# Notes on a nanobody against a bacterial SET-domain methyltransferase

## The two chains and the site

Target, a bacterial SET domain-containing protein-lysine N-methyltransferase, possibly one domain of it: MPKPKIFTESDFDVRPSTIKGAGQGLFAKTHIREEDTIGYYTGEVIDENAFHDPERPFSAYVLWVCRTHIIIGEGPKANYTRYINHSDEPNAFLVVSHRWKSARFEALCDIAPGEEIFFNYGEDYWE

Binder, a nanobody, as it stood at the start: QVQLQESGGGLVQPGGSLRLSCAASGSIRNAQAVGWYRQAPGKQREPVAISLGRGILEYAEPVKGRFTISRDNAQNKVYLQMNSLKPEDTAVYYCWLFKGFGSRPSWGQGTQVTVSS

This is the structural model for those sequences.
Amino acid sequence: MPKPKIFTESDFDVRPSTIKGAGQGLFAKTHIREEDTIGYYTGEVIDENAFHDPERPFSAYVLWVCRTHIIIGEGPKANYTRYINHSDEPNAFLVVSHRWKSARFEALCDIAPGEEIFFNYGEDYWE
Amino acid sequence: QVQLQESGGGLVQPGGSLRLSCAASGSIRNAQAVGWYRQAPGKQREPVAISLGRGILEYAEPVKGRFTISRDNAQNKVYLQMNSLKPEDTAVYYCWLFKGFGSRPSWGQGTQVTVSS
């Protein structure tokens, strides 16, 4: 059985997105095979009460996993996956696990070095 | 911005039932969360029931076993079936939707539910 590939930040470049106006994007530095785990979505974890706190600033990086586990994908606990931008033609997808209180990005297809990584914000998989 | 409109509120006696409906102006199929909040006079708005992906449902403790959230993705509607209503359930009920990345939550205008003799 093939060994799973474990990616780290050094396997990616953060630089201006190929999508005009999208700011920074995430680019592969190595081959990523279809179904490889690109990385886990991380950040500050808050509950629903904190999410609705009127003093809490807006974040575009919110992922609601469950009432006790809402991930804010920015700040010091976030990782390179926060730079994955939206596309209607994605090469990755987000898998959300309510049971394990986690979210990970997986490759939809082979991704070549130099390619930008995209997912569709509205097409999460749940397990 | 998805717009939400609630209906089905009203006056009901203790022990009665009501079904709230929320019509969304856009797709709810891929929203990270949809659900219901309520605000009683003099109190902060509080969660009631939230529907997540894969049919995962989360309820506030005071309503467990009495309220059921459901949704119809084809018609972009969210429902709250409220049974065994108590005076403590009196509140304005708000439909709520969170699309996810890059978005702010959307709120409906609210529908009054009054449980009284």
């Amino acid at each position: 059985m093939p060994k799973p590939k474990i990616f780290t930040e050094s396997d990616f470049d953060v630089r201006p997105s190929t999508i005009k106006g999208a700011g920074q994007g995430l680019f592969a530095k190595t081959h990523i095979r279809e179904e490889d785990t690109i990385g886990y979505y991380t950040g500050e974890v808050i509950d629903e009460n904190a999410f609705h706190d009127p003093e809490r600033p807006f974040s575009a990086y919110v992922l609601w996993v469950c009432r006790t586990h809402i991930i804010i994908g920015e700040g010091p606990k976030a990782n390179y996956t926060r730079y994955i931008n939206h596309s209607d033609e994605p090469n990755a997808f987000l898998v959300v696990s309510h049971r394990w209180k986690s979210a990970r990005f997986e490759a939809l297809c082979d991704i070549a070095p130099g390619e930008e990584i995209f997912f569709n914000y509205g097409e999460d998989y749940w397990e | 911005q998805v717009q939400l409109q609630e209906s089905g509120g009203g006056l009901v006696q203790p022990g009665g039932s009501l079904r709230l409906s929320c019509a969304a102006s856009g797709s709810i199929r891929n929203a990270q969360a949809v659900g219901w909040y309520r605000q009683a006079p003099g109190k902060q708005r509080e969660p009631v029931a939230i529907s997540l992906g894969r049919g995962i449902l989360e309820y506030a403790e005071p309503v467990k076993g009495r309220f059921t959230i459901s949704r119809d993705n084809a018609q972009n509607k969210v429902y709250l079936q409220m049974n065994s209503l108590k005076p403590e359930d009196t509140a304005v009920y708000y439909c709520w939707l969170f699309k996810g990345f890059g978005s702010r939550p959307s709120w409906g205008q609210g529908t009054q539910v009054t449980v009284s003799s």

Residues are numbered sequentially along each chain, not by an antibody scheme. Enzymes of this family transfer methyl groups to lysine side chains. Everything reported here, structures and outcomes alike, was computed from a model's own judgement of the interface, and nothing was measured.

The target's site was largely greasy and aromatic. A strand running from Val62 to Cys66 crossed it, with Trp64 exposed and with Leu94 and Trp126 on neighbouring strands. A helix bordered it with Glu48, Phe51 and His52. Loops supplied Tyr41, Phe58, Tyr61, Phe119, Tyr121 and Gly122, as well as two residues of a different character, Arg67 and His98.

The nanobody met this surface with all three of its CDR loops. In CDR1, Asn30 reached Gly122, while the side chain of Gln32 hydrogen-bonded to the backbone of Val62 and Trp64. CDR2 lay over Trp64, Trp126, Arg67 and His98. In CDR3, Trp96 and Phe98 covered the helix and the strand, and Phe101 sat among Tyr41, Tyr61, Leu63, Leu94, Phe119 and Tyr121. Framework residues Tyr37 and Trp107 both rested on the target's His52. This starting chain was the first current lead.

## The CDR2 turn and the CDR3 aromatics

The first variant carried Gly53Leu, in CDR2. Gly53 had no side chain to offer and only grazed the target's Trp126. By the model, the variant was less likely to bind than the current lead, which stayed unchanged. Leu53 made only slight contact, now with Val96, although the binder's Glu58 gained a salt bridge with the target's Arg67. A likely reason is that the added greasy surface found little on the target to cover.

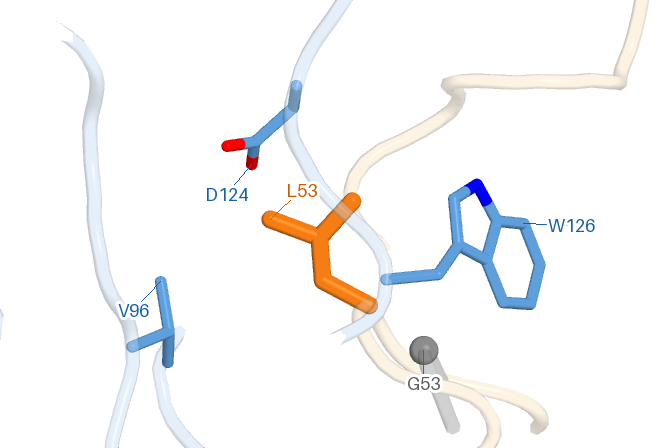
Close-up of Gly53Leu near the target's Val96, Asp124 and Trp126, with the old side chain in gray, the new one in orange and the target's residues in blue. The close-ups each come from a single predicted structure, whose polar contacts are dashed; the text counts only contacts that most of the models share.

Next came Phe98Tyr, in CDR3. Phe98 lay against the target's Phe51 and Val62. This replacement left the predicted affinity about where it was, and it was not carried forward. Tyr98 kept those neighbours, added Trp64, and hydrogen-bonded through its side chain to the backbone of Val62. Elsewhere, Gln32 lost its own hydrogen bond to the Val62 backbone and Leu52 lost its contact with Trp64. The gains and losses may roughly have cancelled.

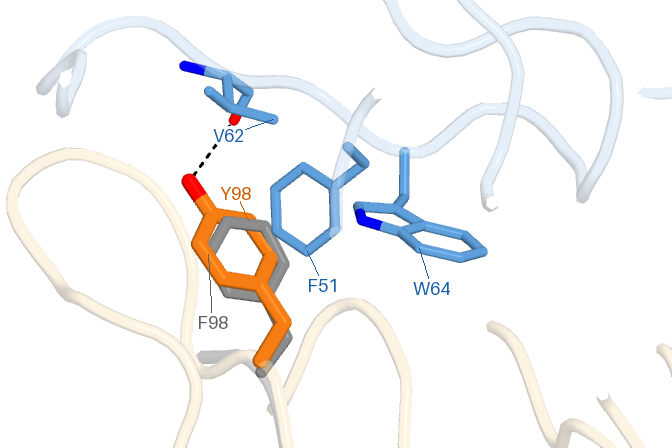
Close-up of Phe98Tyr beside the target's Phe51, Val62 and Trp64.

## Over the Trp64 strand

Ala33Phe + Trp96Gln changed two residues that shared the target's Trp64. Ala33, in CDR1, was a small residue resting on it; Trp96, in CDR3, covered both Trp64 and His52. The modelled interaction became far weaker, and the current lead stood. The model did not settle on a placement for this variant, so there were no new contacts to read. Glutamine is polar and lacks tryptophan's broad aromatic face, which may have mattered, but the larger residue at position 33 came with it and the two effects cannot be separated.

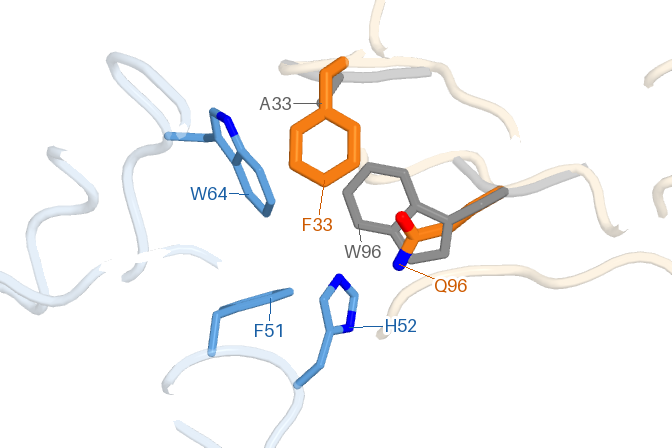
Close-up of Trp96Gln and Ala33Phe, the variant laid onto the earlier design's pose, with the target's Phe51, His52 and Trp64.

The following variant was Gln32Arg + Ile56Val. In CDR1, Gln32 hydrogen-bonded to the backbone of Val62 and Trp64 and lay on Leu63. In CDR2, Ile56 packed against His98 and Trp126. The pair was expected to reduce affinity severely, so neither replacement was kept. Again no reliable pose emerged. The arginine brought a positive charge and a longer side chain to a spot where a neutral one had fitted, a plausible source of trouble, though the loss cannot be pinned on either change alone.

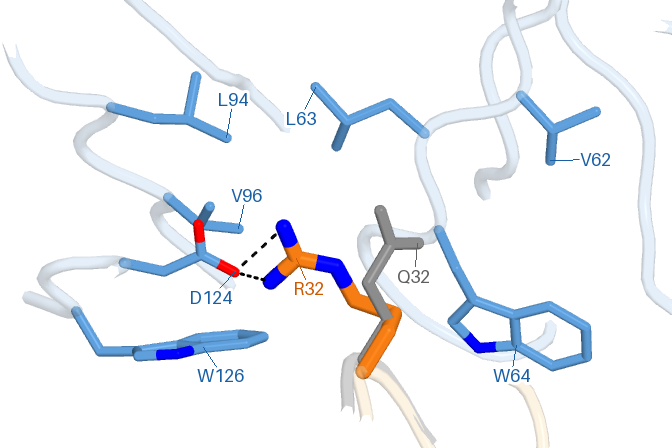
Close-up of Gln32Arg, with the target's Val62, Leu63, Trp64, Leu94, Val96, Asp124 and Trp126.

## CDR2 around Trp126

Arg54Glu reversed a charge in CDR2, where Arg54 had lain along the target's Trp126. With it, the model rated binding as more likely, and the chain carrying Glu54 became the current lead. Glu54 still rested on Trp126, and no other contact was seen to change. The contacts therefore do not explain the gain.

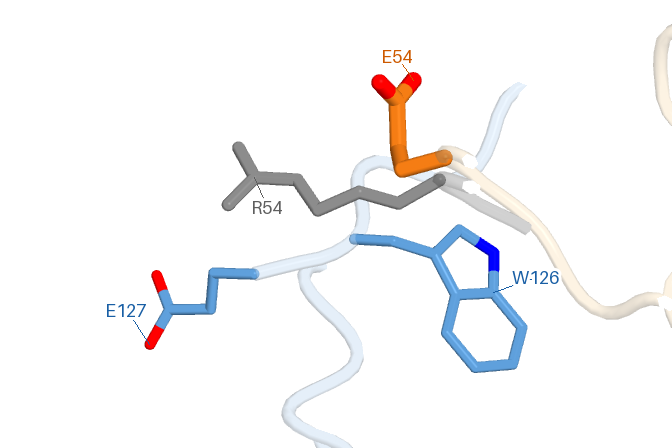
Close-up of Arg54Glu near the target's Trp126 and Glu127.

On that background, Leu52Ile + Gly100Val was tried. Leu52, in CDR2, packed on Trp64 and Trp126; Gly100, in CDR3, made only slight contact with Val62. The variant was far less likely to bind, by the model, and the lead with Glu54 was retained. No dependable placement was available to inspect. Leucine and isoleucine are equally greasy, so a loss of hydrophobic character is not an obvious cause. Extra bulk at the glycine is one possibility, but the pairing leaves the matter open.

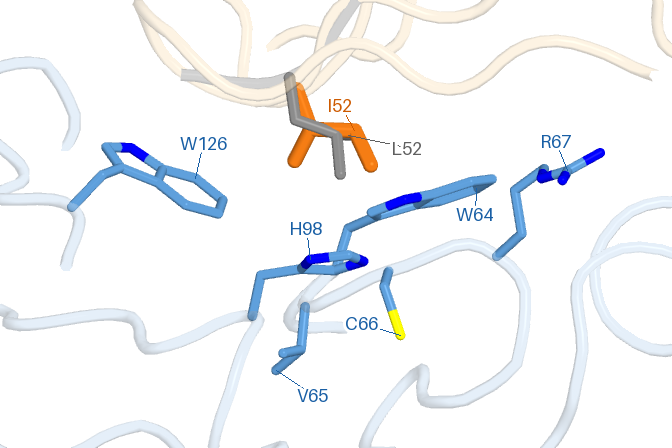
Close-up of Leu52Ile, with the target's Trp64, Val65, Cys66, Arg67, His98 and Trp126.

Leu52Val + Ile56Leu altered two greasy CDR2 residues together. Leu52 touched Trp64 and Trp126, and Ile56 touched His98 and Trp126. This combination was expected to enhance affinity, and both replacements joined Glu54 in the current lead. Val52 kept its two tryptophans and added His98, while Leu56 moved its contact from Trp126 to Cys66 and stayed on His98. Glu58 lost its hydrogen bond to His98. The redistributed hydrophobic contact may have outweighed that loss, but the credit belongs to the pair.

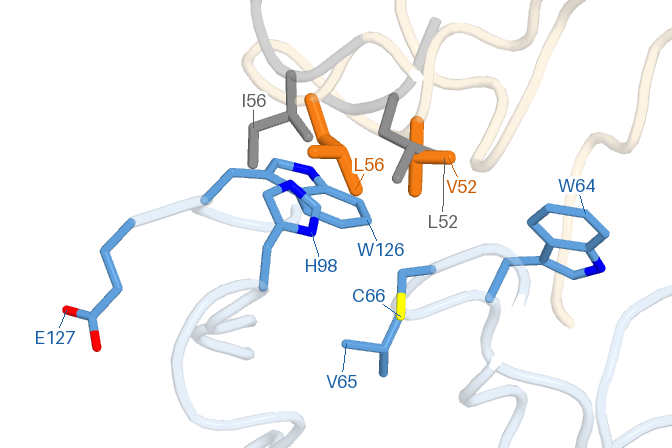
Close-up of Leu52Val and Ile56Leu, with the target's Trp64, Val65, Cys66, His98, Trp126 and Glu127.

## Arg67 and the glycine of CDR3

Glu58Asp + Phe98Val shortened two side chains. Glu58, in CDR2, packed on Cys66 and Arg67 and hydrogen-bonded to the backbone of Arg67. Phe98 by now covered Phe51, Val62 and Trp64. The predicted interaction weakened drastically, and the lead was left as it was. The model gave no trustworthy pose. Aspartate keeps the negative charge but reaches less far, and valine is smaller than phenylalanine; either could have contributed.

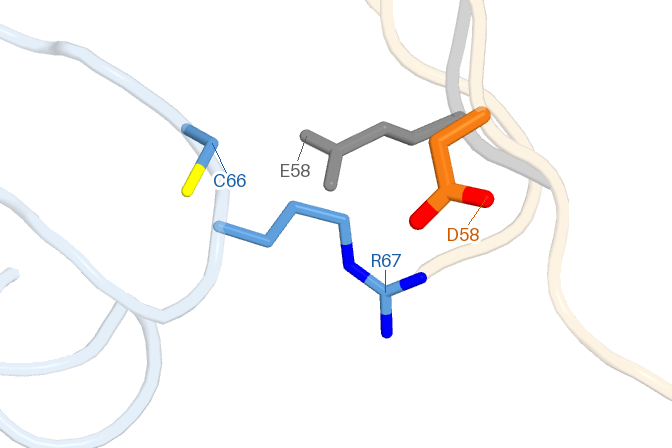
Close-up of Glu58Asp, the variant laid onto the earlier design's pose, with the target's Cys66 and Arg67.

Gly100Ile then changed the CDR3 glycine by itself, with Gly100 still making little more than slight contact with Val62. Affinity was predicted to fall steeply, and glycine was kept. Yet Ile100 packed on Leu63, Phe119 and Tyr121, Glu58 formed a salt bridge with Arg67, and Phe101 paired backbone to backbone with Val62. Against these gains, Asn30 lost its packing on Gly122, Gln32 its hydrogen bond to the Val62 backbone, and Tyr37 its hydrogen bond to His52. The bulky side chain probably disturbed its surroundings more than its new contacts repaid.

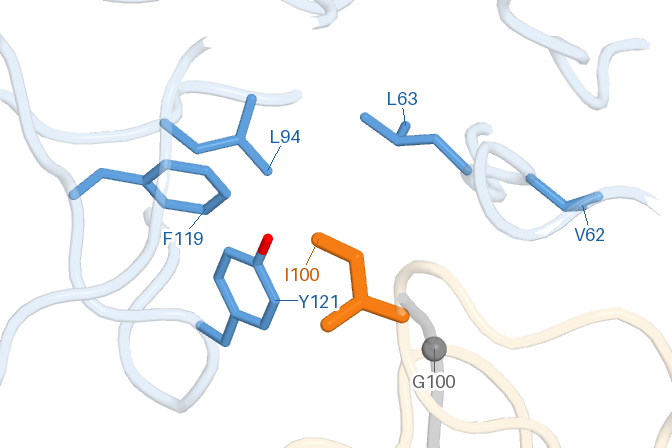
Close-up of Gly100Ile among the target's Val62, Leu63, Leu94, Phe119 and Tyr121.

## From Gly122 back to Arg67

Asn30Lys lay at the CDR1 edge of the interface, where Asn30 packed on Gly122 and its side chain hydrogen-bonded to that residue's backbone. The model saw essentially no difference in binding, and asparagine remained in the lead. Lys30 still packed on Gly122 but no longer made the hydrogen bond. That bond probably contributed little to the prediction.

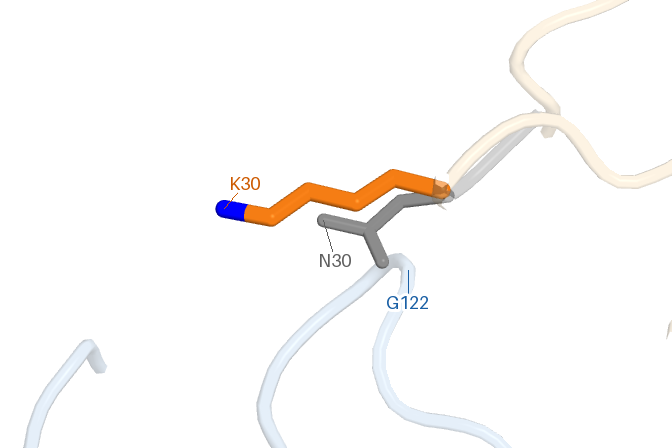
Close-up of Asn30Lys at the target's Gly122.

Tyr59His + Phe98Met came next. Tyr59, in CDR2, only brushed Arg67, whereas Phe98 covered Phe51, Val62 and Trp64. The variant was judged far less likely to bind, and neither replacement was adopted. With no stable pose to examine, the contacts offer no explanation. Methionine is greasy but lacks an aromatic ring, which may have counted against it; the histidine's share is unknown.

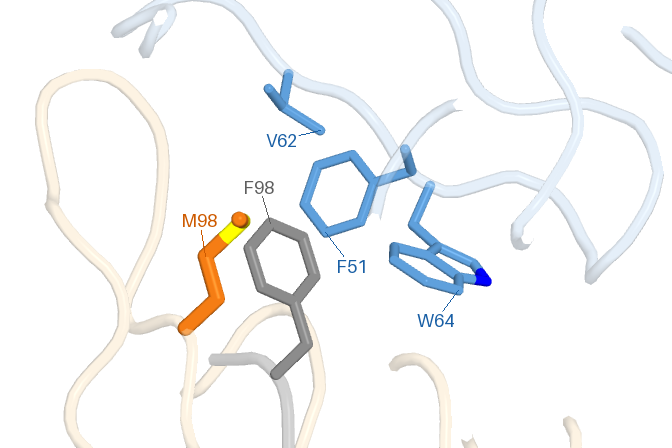
Close-up of Phe98Met, with the target's Phe51, Val62 and Trp64.

Glu58Ala tested position 58 alone. Glu58 still packed on Cys66 and Arg67 and hydrogen-bonded to the Arg67 backbone. Removing its acidic side chain was predicted to reduce affinity greatly, and glutamate stayed. The model found no convincing placement. Alanine has neither the charge nor the polar group that glutamate placed beside the positively charged Arg67, and that is the likeliest reason.

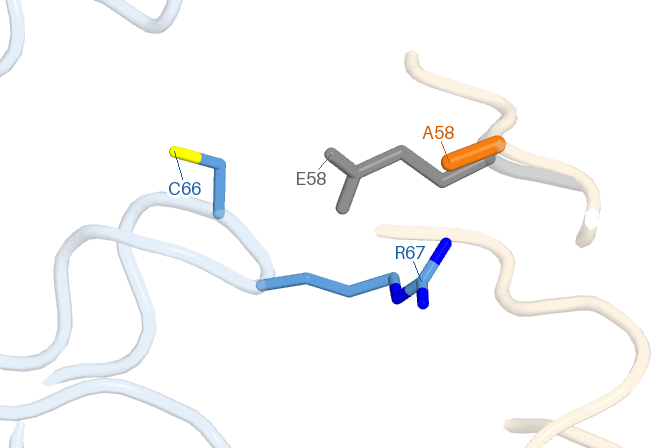
Close-up of Glu58Ala, the variant laid onto the earlier design's pose, with the target's Cys66 and Arg67.

## CDR3 against Phe51 and His52

Phe98Leu + Pro105Asp changed two CDR3 residues that met at the target's Phe51; Phe98 also covered Val62 and Trp64. Predicted binding was practically unchanged, and the current lead was not replaced. Leu98 held on to Phe51 and Trp64 but gave up Val62, and Asp105 still packed on Phe51. Leucine's greasy bulk probably preserved enough of the old contact, although compensation between the two replacements cannot be excluded.

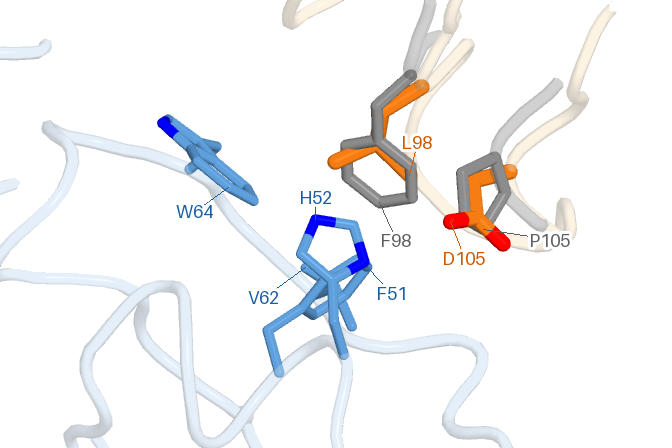
Close-up of Phe98Leu and Pro105Asp, with the target's Phe51, His52, Val62 and Trp64.

Trp96Lys altered the CDR3 tryptophan alone, at a point where it packed on Phe51, His52 and Trp64. The modelled interaction grew far weaker, and Trp96 was retained. No firm pose was produced. Lysine put a positive charge and a narrow chain where a broad aromatic side chain had covered other rings, a poor match for this greasy patch.

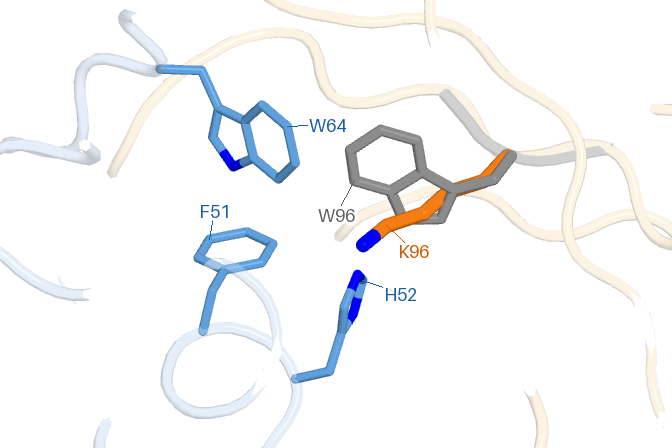
Close-up of Trp96Lys, the variant laid onto the earlier design's pose, with the target's Phe51, His52 and Trp64.

Phe98Ser exchanged the ring over Phe51, Val62 and Trp64 for a small polar side chain. By the model, binding became much less likely, and phenylalanine stayed in the lead. Ser98 held no lasting contact with the target, and the whole pose shifted. Asn30 came away from Gly122, Gln32 from Leu63, and Tyr37 lost a hydrogen bond to Glu48. Serine was probably too small and too polar to fill the greasy space.

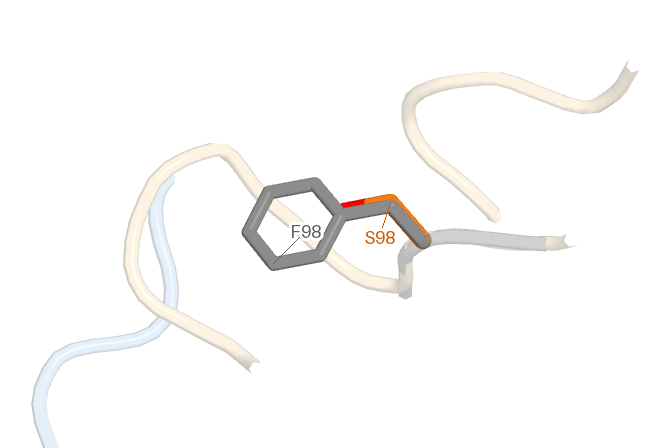
Close-up of Phe98Ser, the old binder laid onto the new pose, with no target residue close enough to be drawn.

Pro105Ser changed the neighbouring CDR3 position alone; Pro105 had packed on Phe51. The variant was predicted to bind better than the current lead and took its place. Ser105 only skimmed Phe51 and His52, so the improvement came with less contact at this position, and the contacts do not account for it.

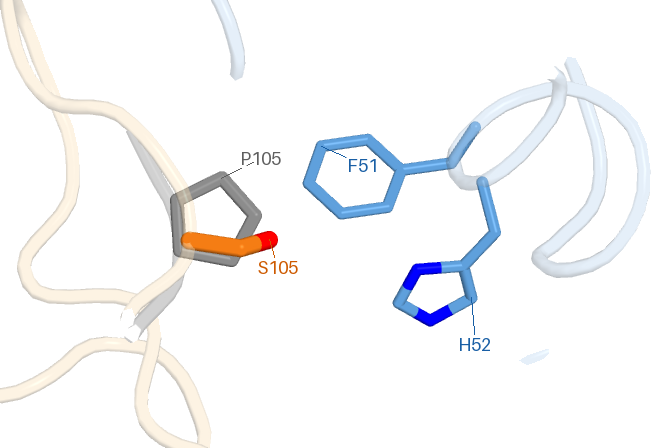
Close-up of Pro105Ser, with the target's Phe51 and His52.

## The finished chain

That last variant was the best of the series. It combined Leu52Val, Arg54Glu, Ile56Leu and Pro105Ser, and was predicted to be far more likely to bind than the starting chain, with a confidently modelled interface.

Final binder: QVQLQESGGGLVQPGGSLRLSCAASGSIRNAQAVGWYRQAPGKQREPVAISVGEGLLEYAEPVKGRFTISRDNAQNKVYLQMNSLKPEDTAVYYCWLFKGFGSRSSWGQGTQVTVSS

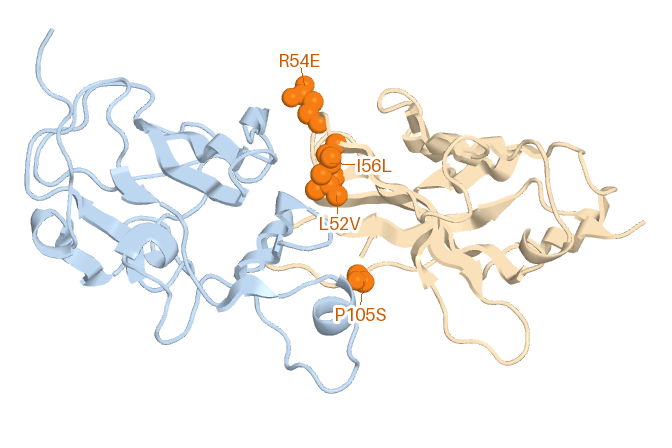
The whole final complex, target in pale blue and binder in pale orange, with the side chains that differ from the start as orange spheres.

## What this site asks of a binder

The predictions favored a broad aromatic residue at binder position 96, over the target's Phe51, His52 and Trp64. Lysine there failed by itself, and glutamine failed in a pair. Position 98 favored a large greasy side chain: phenylalanine served, tyrosine was equivalent, and leucine held level alongside Pro105Asp. Serine was clearly unfavorable; valine and methionine also fared badly, but each came with a second change.

At position 58, beside Arg67, the predictions favored glutamate. Alanine was much worse, and the shorter aspartate did poorly in a pair. Position 100 favored glycine, since isoleucine was harmful even while making new contacts, and valine was part of a failed pair. Position 53 likewise favored glycine over leucine.

Around Trp64, Trp126 and His98, valine at 52 with leucine at 56 was the favored greasy pair; their separate effects remain unknown. Glutamate was preferred to arginine at 54, and serine to proline at 105, both for reasons the contacts do not show. Position 30 tolerated asparagine or lysine. Gln32 and Ala33 were changed only in failed pairs, so keeping them is the cautious choice, not a proven need. Phe101, deep among the target's aromatics, was never varied.

What the predictions advise against is polar or charged replacement of the CDR3 aromatics, bulk at the two glycines, and loss of the acid facing Arg67. They also caution against counting contacts as proof: some variants gained them and were still predicted to bind less well.